Client: The target is a tyrosine specific protein phosphatases domain-containing protein from Falsihalocynthiibacter.

Target sequence: MSTIEVFAVATPARGAFFIMPHPAESAAFSVLAKKGVKSIVSLLEAVEAGKLGLARESEQCTAEGIEFRNMPIADFALPDGKQFADILRLICTDLEAGKSVAVHCRAGIGRSGMVACGVLMRFGATAQEALVQVSKARGVDVPDTAEQRAFIEDFRP

Starting minibinder: MSEEEEKPEAYRLFLAADIFAHGLMRNYGDDPEVRAFVAGAKAILDAAVMELSPAERIRVFRALLEEERRFARRIAAKWRRLGLPPLYQRYRQ

Co-folded model of the target and the binder:
Amino acid sequence: MSTIEVFAVATPARGAFFIMPHPAESAAFSVLAKKGVKSIVSLLEAVEAGKLGLARESEQCTAEGIEFRNMPIADFALPDGKQFADILRLICTDLEAGKSVAVHCRAGIGRSGMVACGVLMRFGATAQEALVQVSKARGVDVPDTAEQRAFIEDFRP
Amino acid sequence: MSEEEEKPEAYRLFLAADIFAHGLMRNYGDDPEVRAFVAGAKAILDAAVMELSPAERIRVFRALLEEERRFARRIAAKWRRLGLPPLYQRYRQ
Repeated sequence: MSTIEVFAVATPARGAFFIMPHPAESAAFSVLAKKGVKSIVSLLEAVEAGKLGLARESEQCTAEGIEFRNMPIADFALPDGKQFADILRLICTDLEAGKSVAVHCRAGIGRSGMVACGVLMRFGATAQEALVQVSKARGVDVPDTAEQRAFIEDFRP
Repeated sequence: MSEEEEKPEAYRLFLAADIFAHGLMRNYGDDPEVRAFVAGAKAILDAAVMELSPAERIRVFRALLEEERRFARRIAAKWRRLGLPPLYQRYRQ
């Protein structure tokens, strides 16, 4: 089972929360479903998803009973603030309902790191606690840029 | 190495090279030379996935990782000569 590696980010919720790199092959979706993932959030832009072989990710998720959501963020960039707050609300609702959620971008570090920090902050973490916890879970420092870090530090959940 | 073994190895190497490039941005991303190098590395990664077989991808990604490591040493030395710490150290205060 080396198709996709997921990184669990601990929350108080019943559902498991993961960040991960982009799923490269259709077999990854079956693996994610077997891990109990019920929702996948892609942070890829459409052109980027196409280059990575994910133009049909929504259909691949549906085939495995996984709900697909997309909040596109350009690599190394910031999300729209309202879209960010909205996706965090949807993720936290799913997690509290016992649905496991996986979030990905290209590498599961920068853009995914921002979303994961936002989720932890909605569950009561400070920005600094979130940055430390997500970096530890991923095994590398998150996110990718000073601007992305500042966005999390300034975010009010 | 069979095709079954090549696909997961190519994916692993893709991620290793992409993760390394993210580290360059995290540590040195204010440097325009670093931003240009990372943009080139990402372009190579994308083109290889779109155009090459898994076996060819493995060769390209191994070469890219070597080039990334050489570049990282050069950039670290450049920043050290300028008296500039990596960016992540500025965040730990």

Consultant: All the structures and binding effects discussed here are computed, not measured.

Client: What does P8E, in the binder's first helix, do in the first round?

Consultant: Predicted affinity increases. The proline only grazes target S2, whereas the glutamate forms a hydrogen bond with the backbone of target M1. Elsewhere, binder H22 gains packing against target A107, and binder K42 loses it against target F76. The new hydrogen bond may help, as may removing a proline from a helix. This becomes the working design.

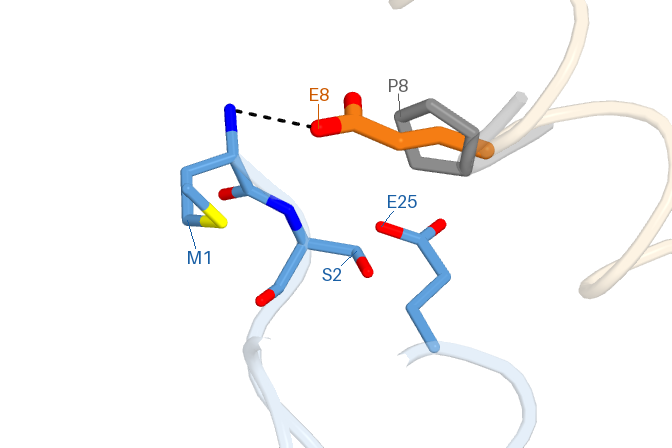
P8E is shown near target M1, S2 and E25, with the old side chain gray, the new one orange and target residues blue. Each close-up shows one of several predicted models, with close polar atoms joined by dashes; the text follows the consensus of the predictions, so the two can differ.

Client: What about E4W and H22K together, both in the first helix?

Consultant: The pair is predicted to boost binding. Binder E4 sits near the like-charged target E25, and tryptophan removes that charge while only brushing target M1 and S2. Binder H22 packs against target F76, A107 and D144, with a hydrogen bond to D144. Lysine keeps that packing, adds target I109 and forms salt bridges with target D75 and D144, although binder R26 loses its own salt bridge to D144.

Both changes plausibly improve the charge match, but neither can take the credit alone. Both are carried forward.

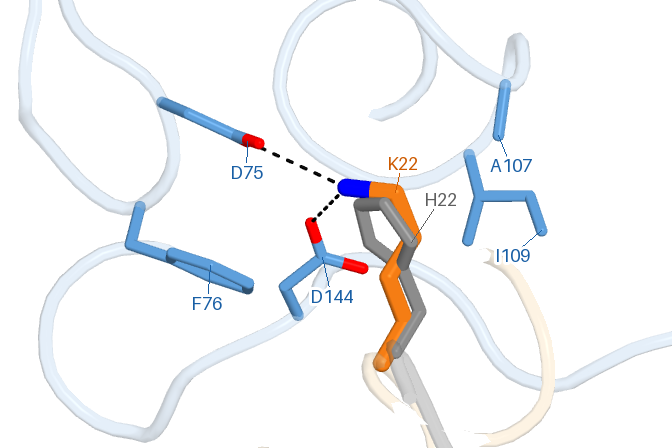
H22K is shown with target D75, F76, A107, I109 and D144.

Client: How do E8K and D18L fare together?

Consultant: They score far below the working design, and the variant has no reliable modelled position on the target. By now binder E8 only skims target S2 and T3, while binder D18, also in the first helix, packs against target R106 and forms a salt bridge with it. Leucine cannot pair with that charge, which makes D18L the likelier cause, though the charge reversal at position 8 may contribute. Neither is kept.

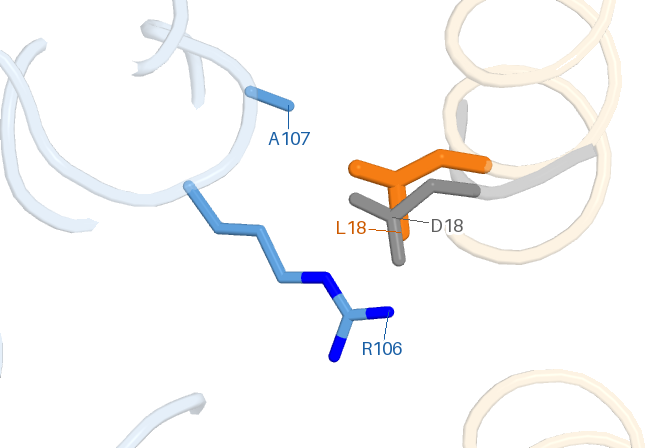
D18L is shown with target R106 and A107.

Client: And R26H, further along that helix?

Consultant: Predicted affinity is about the same. Histidine loses the arginine's hydrogen bond to the backbone of target D141, but keeps the packing on D141 and a backbone-to-backbone hydrogen bond with target D144. Elsewhere, binder D46 gains a salt bridge with target K51, and binder Y91 loses contact with target R149. The arginine's hydrogen bond to D141 seems dispensable, but without a gain, R26 stays.

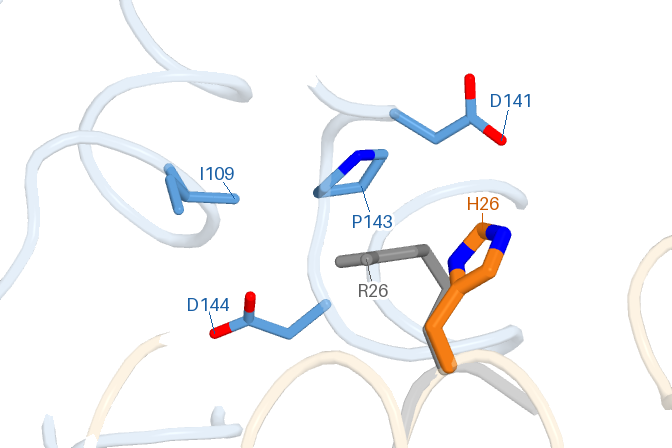
R26H is shown with target I109, D141, P143 and D144.

Client: What happens with L15N plus M25K?

Consultant: Predicted affinity decreases sharply, and no dependable bound arrangement emerges. In the working design, these first-helix residues make nonpolar contacts, binder L15 with target P21 and binder M25 with target F76. A polar amide and a charged amine probably suit those surfaces poorly, since they would give up water with little in return. The effect of each cannot be separated, and both are dropped.

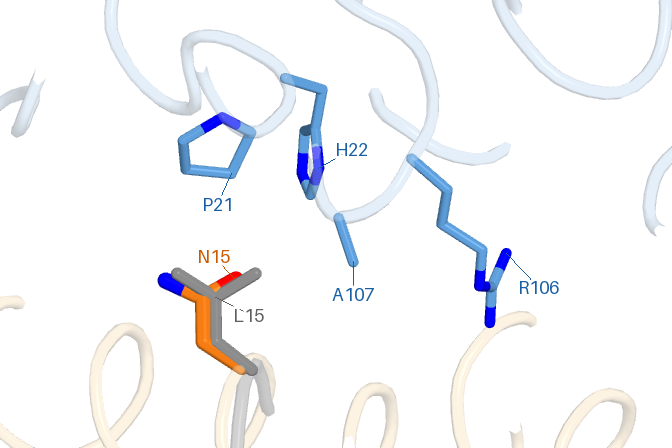
L15N, laid onto the earlier design's pose, is shown with target P21, H22, R106 and A107.

Client: What does Y11F do?

Consultant: It underperforms the working design in silico. Binder Y11, in the first helix, packs against target A24 and forms a hydrogen bond with the backbone of target H22. Phenylalanine packs against both residues but has no hydroxyl for that bond. Binder L15 also gains contact with target A107, while binder Y91 loses target A146. The hydroxyl appears to supply something that ring packing does not replace, so Y11 remains.

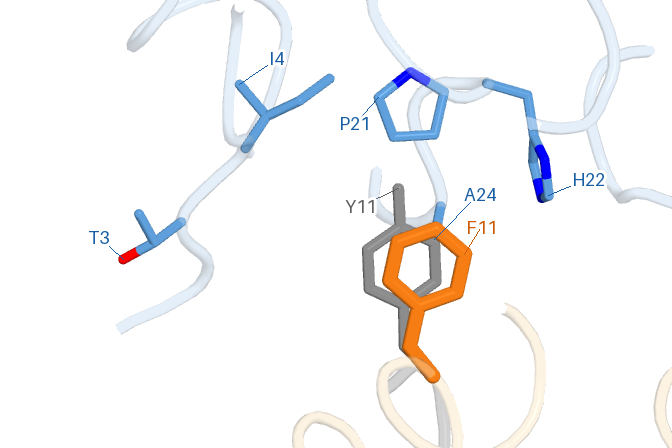
Y11F is shown with target T3, I4, P21, H22 and A24.

Client: How about E8H with Y91D?

Consultant: Together they are predicted to destabilize the complex severely, leaving the binder's placement uncertain. Binder E8 has only glancing contact with target S2 and T3, whereas binder Y91, in the fourth helix, rests against target A146 and R149. A short, charged aspartate would offer much less packing surface than the ring. That may explain the result, but E8H could share the blame. The working design takes neither.

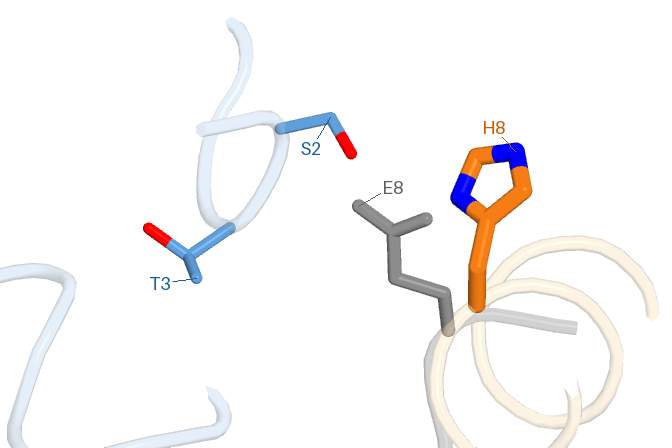
E8H, laid onto the earlier design's pose, is shown with target S2 and T3.

Client: What comes of combining L15F and R26S?

Consultant: This variant scores far below the working design and yields no trustworthy model of the complex. Phenylalanine is nonpolar like binder L15, but its rigid ring may not fit against target P21. Serine could still make binder R26's backbone hydrogen bond with target D144, yet may be too short to pack against target D141. Either or both could be responsible, and both are set aside.

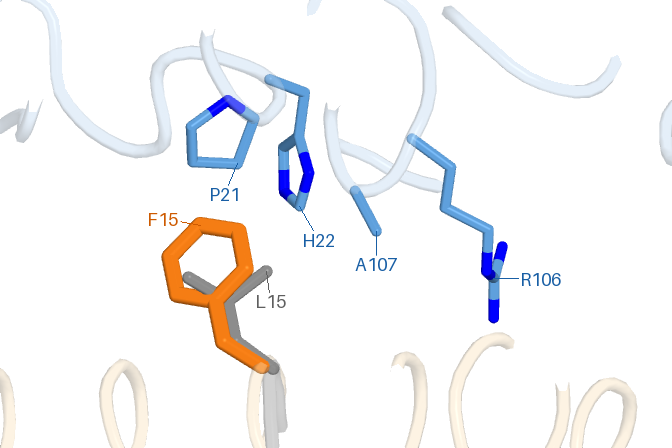
L15F, laid onto the earlier design's pose, is shown with target P21, H22, R106 and A107.

Client: What about D46V and M50N, in the second helix?

Consultant: They are predicted to diminish binding greatly, with no convincing bound position. Binder D46 and M50 both pack against target K51, and D46 also forms a salt bridge with target R106. Valine removes the acid from this positively charged patch, and asparagine shortens a nonpolar side chain and makes it polar. Both are plausible causes, so D46 and M50 stay.

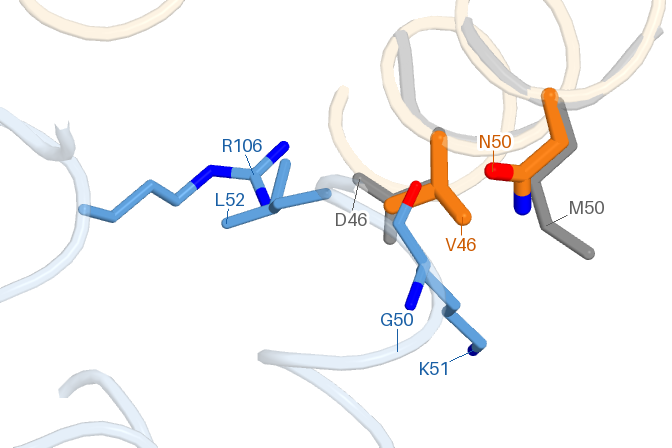
D46V and M50N, laid onto the earlier design's pose, are shown with target G50, K51, L52 and R106.

Client: And K22R on its own?

Consultant: Predicted affinity increases. Arginine keeps the lysine's salt bridges with target D75 and D144 and its packing on target F76, A107 and D144, while trading contact with target I109 for target R106. It also comes close to the positive charges of target R106 and R111. Its broad guanidinium group may engage the acids well enough to outweigh that repulsion. R22 joins the working design.

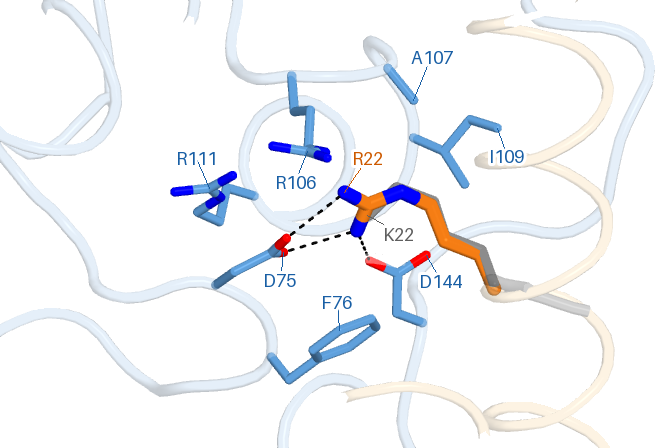
K22R is shown with target D75, F76, R106, A107, I109, R111 and D144.

Client: How does D18Y fare?

Consultant: It underperforms by a wide margin in silico. Tyrosine forms a hydrogen bond with target D75 and packs against target D75, R106 and A107, but the aspartate's salt bridge with R106 is gone. The binder shifts, and its R22 loses the salt bridge with D75 and the packing on A107, gaining hydrogen bonds to the backbone of target D141 and P143. Binder R26 gains a salt bridge with D141.

The new contacts evidently do not compensate. A small acid seems to suit this spot, which also fits the round containing D18L. D18 is retained.

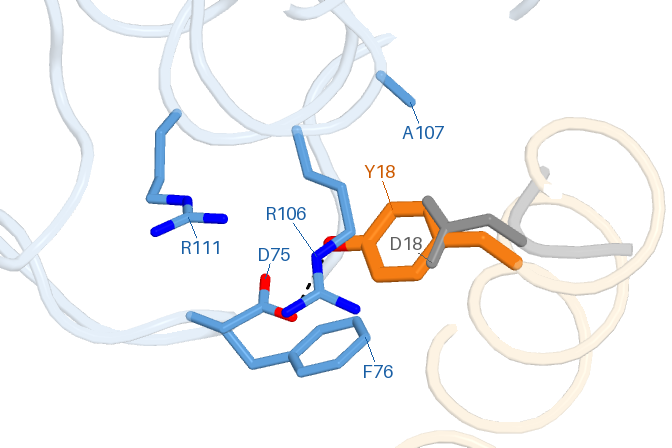
D18Y is shown with target D75, F76, R106, A107 and R111.

Client: What does R26M do?

Consultant: It scores about level with the working design. Like histidine, methionine loses the hydrogen bond to the backbone of target D141 but preserves the packing there and the backbone bond with target D144. Binder Y88 also gains contact with D141. A positive charge appears unnecessary at this position, and the change is not adopted.

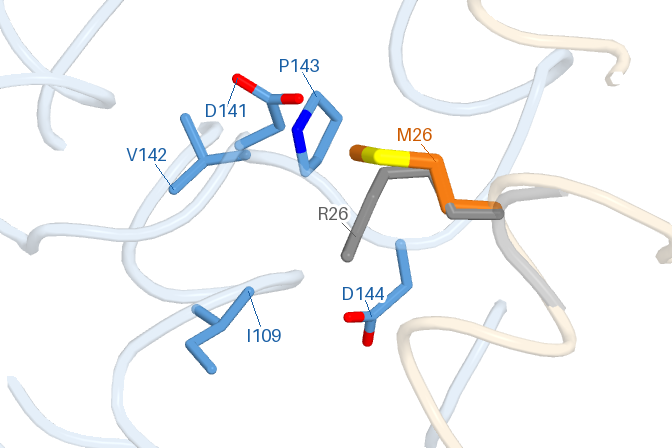
R26M is shown with target I109, D141, V142, P143 and D144.

Client: And R26K?

Consultant: Predicted affinity is essentially unchanged. Lysine keeps the arginine's contacts with target D141 and D144, and adds packing and a salt bridge with D144. The contacts alone do not explain why this brings no gain, though binder R22 already pairs with that acid. R26 stays.

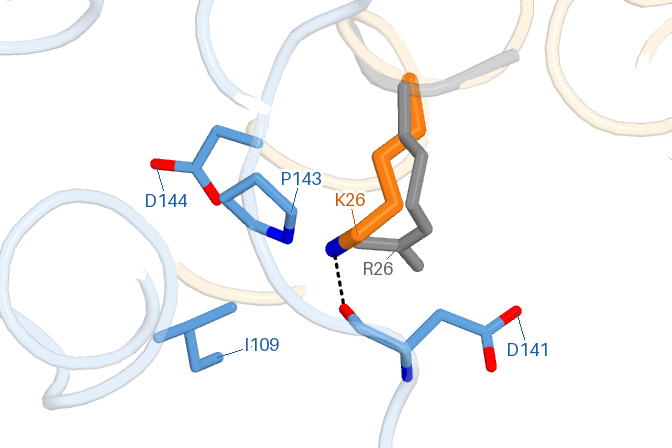
R26K is shown with target I109, D141, P143 and D144.

Client: What happens with R22F?

Consultant: It is predicted to destabilize the complex markedly. Phenylalanine packs against target F76, I109 and D144, but loses the arginine's salt bridges with target D75 and D144 and its packing on target R106 and A107. Binder K42 also shifts its packing from D75 to F76. Despite the nonpolar neighbors, this site seems to favor a positive charge between the acids, consistent with the lysine and arginine results. The working design keeps R22.

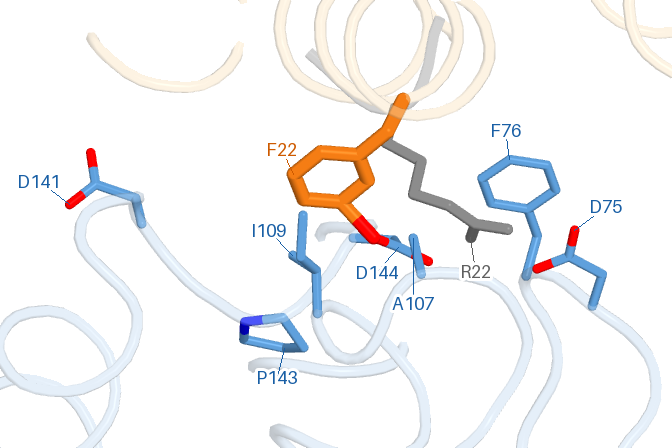
R22F is shown with target D75, F76, A107, I109, D141, P143 and D144.

Client: What about Q89R, in the fourth helix?

Consultant: It makes no appreciable difference to predicted binding. Neither glutamine nor arginine holds a lasting contact with the target, which probably explains the result. Q89 is left in place.

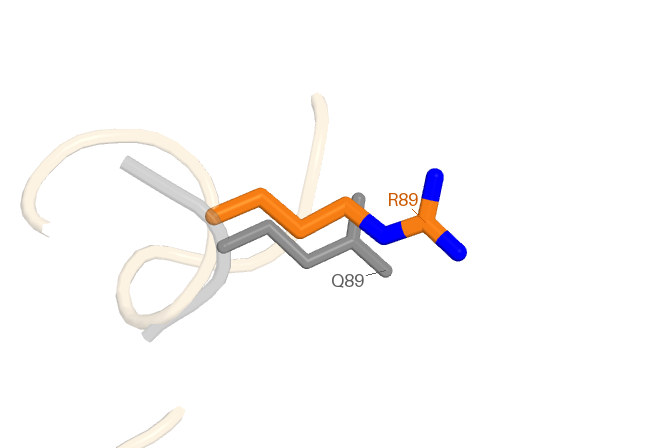
Q89R is shown with no target residue close enough to be drawn.

Client: Which design is best overall?

Consultant: The one carrying E4W, P8E and arginine at position 22, reached through H22K and then K22R. It scores far above the starting design, and its interface is modelled with confidence.

Final sequence: MSEWEEKEEAYRLFLAADIFARGLMRNYGDDPEVRAFVAGAKAILDAAVMELSPAERIRVFRALLEEERRFARRIAAKWRRLGLPPLYQRYRQ

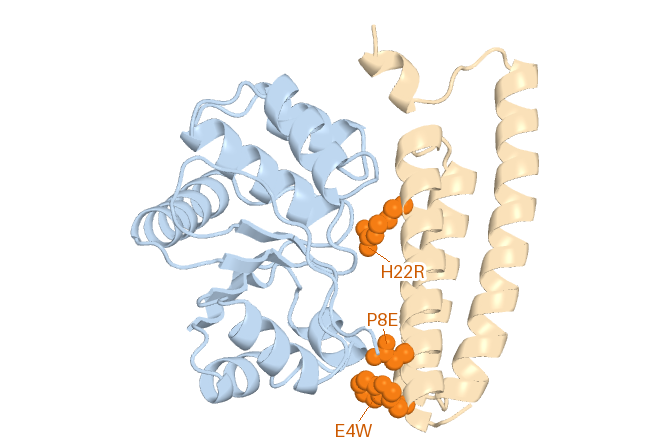
The whole final complex is shown with the target pale blue, the binder pale orange and the side chains that differ from the start as orange spheres.

Client: So what does this target want from a binder?

Consultant: The predictions favor a first helix that matches the target's alternating charges. The clearest preferences are a long, positive side chain at binder position 22, with arginine the best tried, to bridge target D75 and D144, and a small acid at position 18 to pair with target R106. They also favor tyrosine at position 11, for its hydrogen bond to the backbone of target H22.

Around these, the modelled interface uses nonpolar packing: binder F14 on target H22, L52 and R106, L15 on target P21, I19 on target I109, and M25 and V38 on target F76. In the second helix, binder K42 pairs with target E48 and D75, D46 pairs with target R106, and M50 rests on target K51. Binder Y91 packs against target R149. Support for L15, M25, D46, M50 and Y91 comes only from paired changes, and F14, I19, V38 and K42 are untested.

Near the start of the target chain, glutamate at binder position 8 is favored over proline, while W4 is supported only alongside H22K. Position 26 accepts arginine, lysine, histidine or methionine, and position 89 is indifferent between glutamine and arginine.

The predictions argue against phenylalanine at position 22, tyrosine at 18 and losing the hydroxyl at 11. More tentatively, they argue against removing the acid at 46 or putting polar side chains on the nonpolar contacts.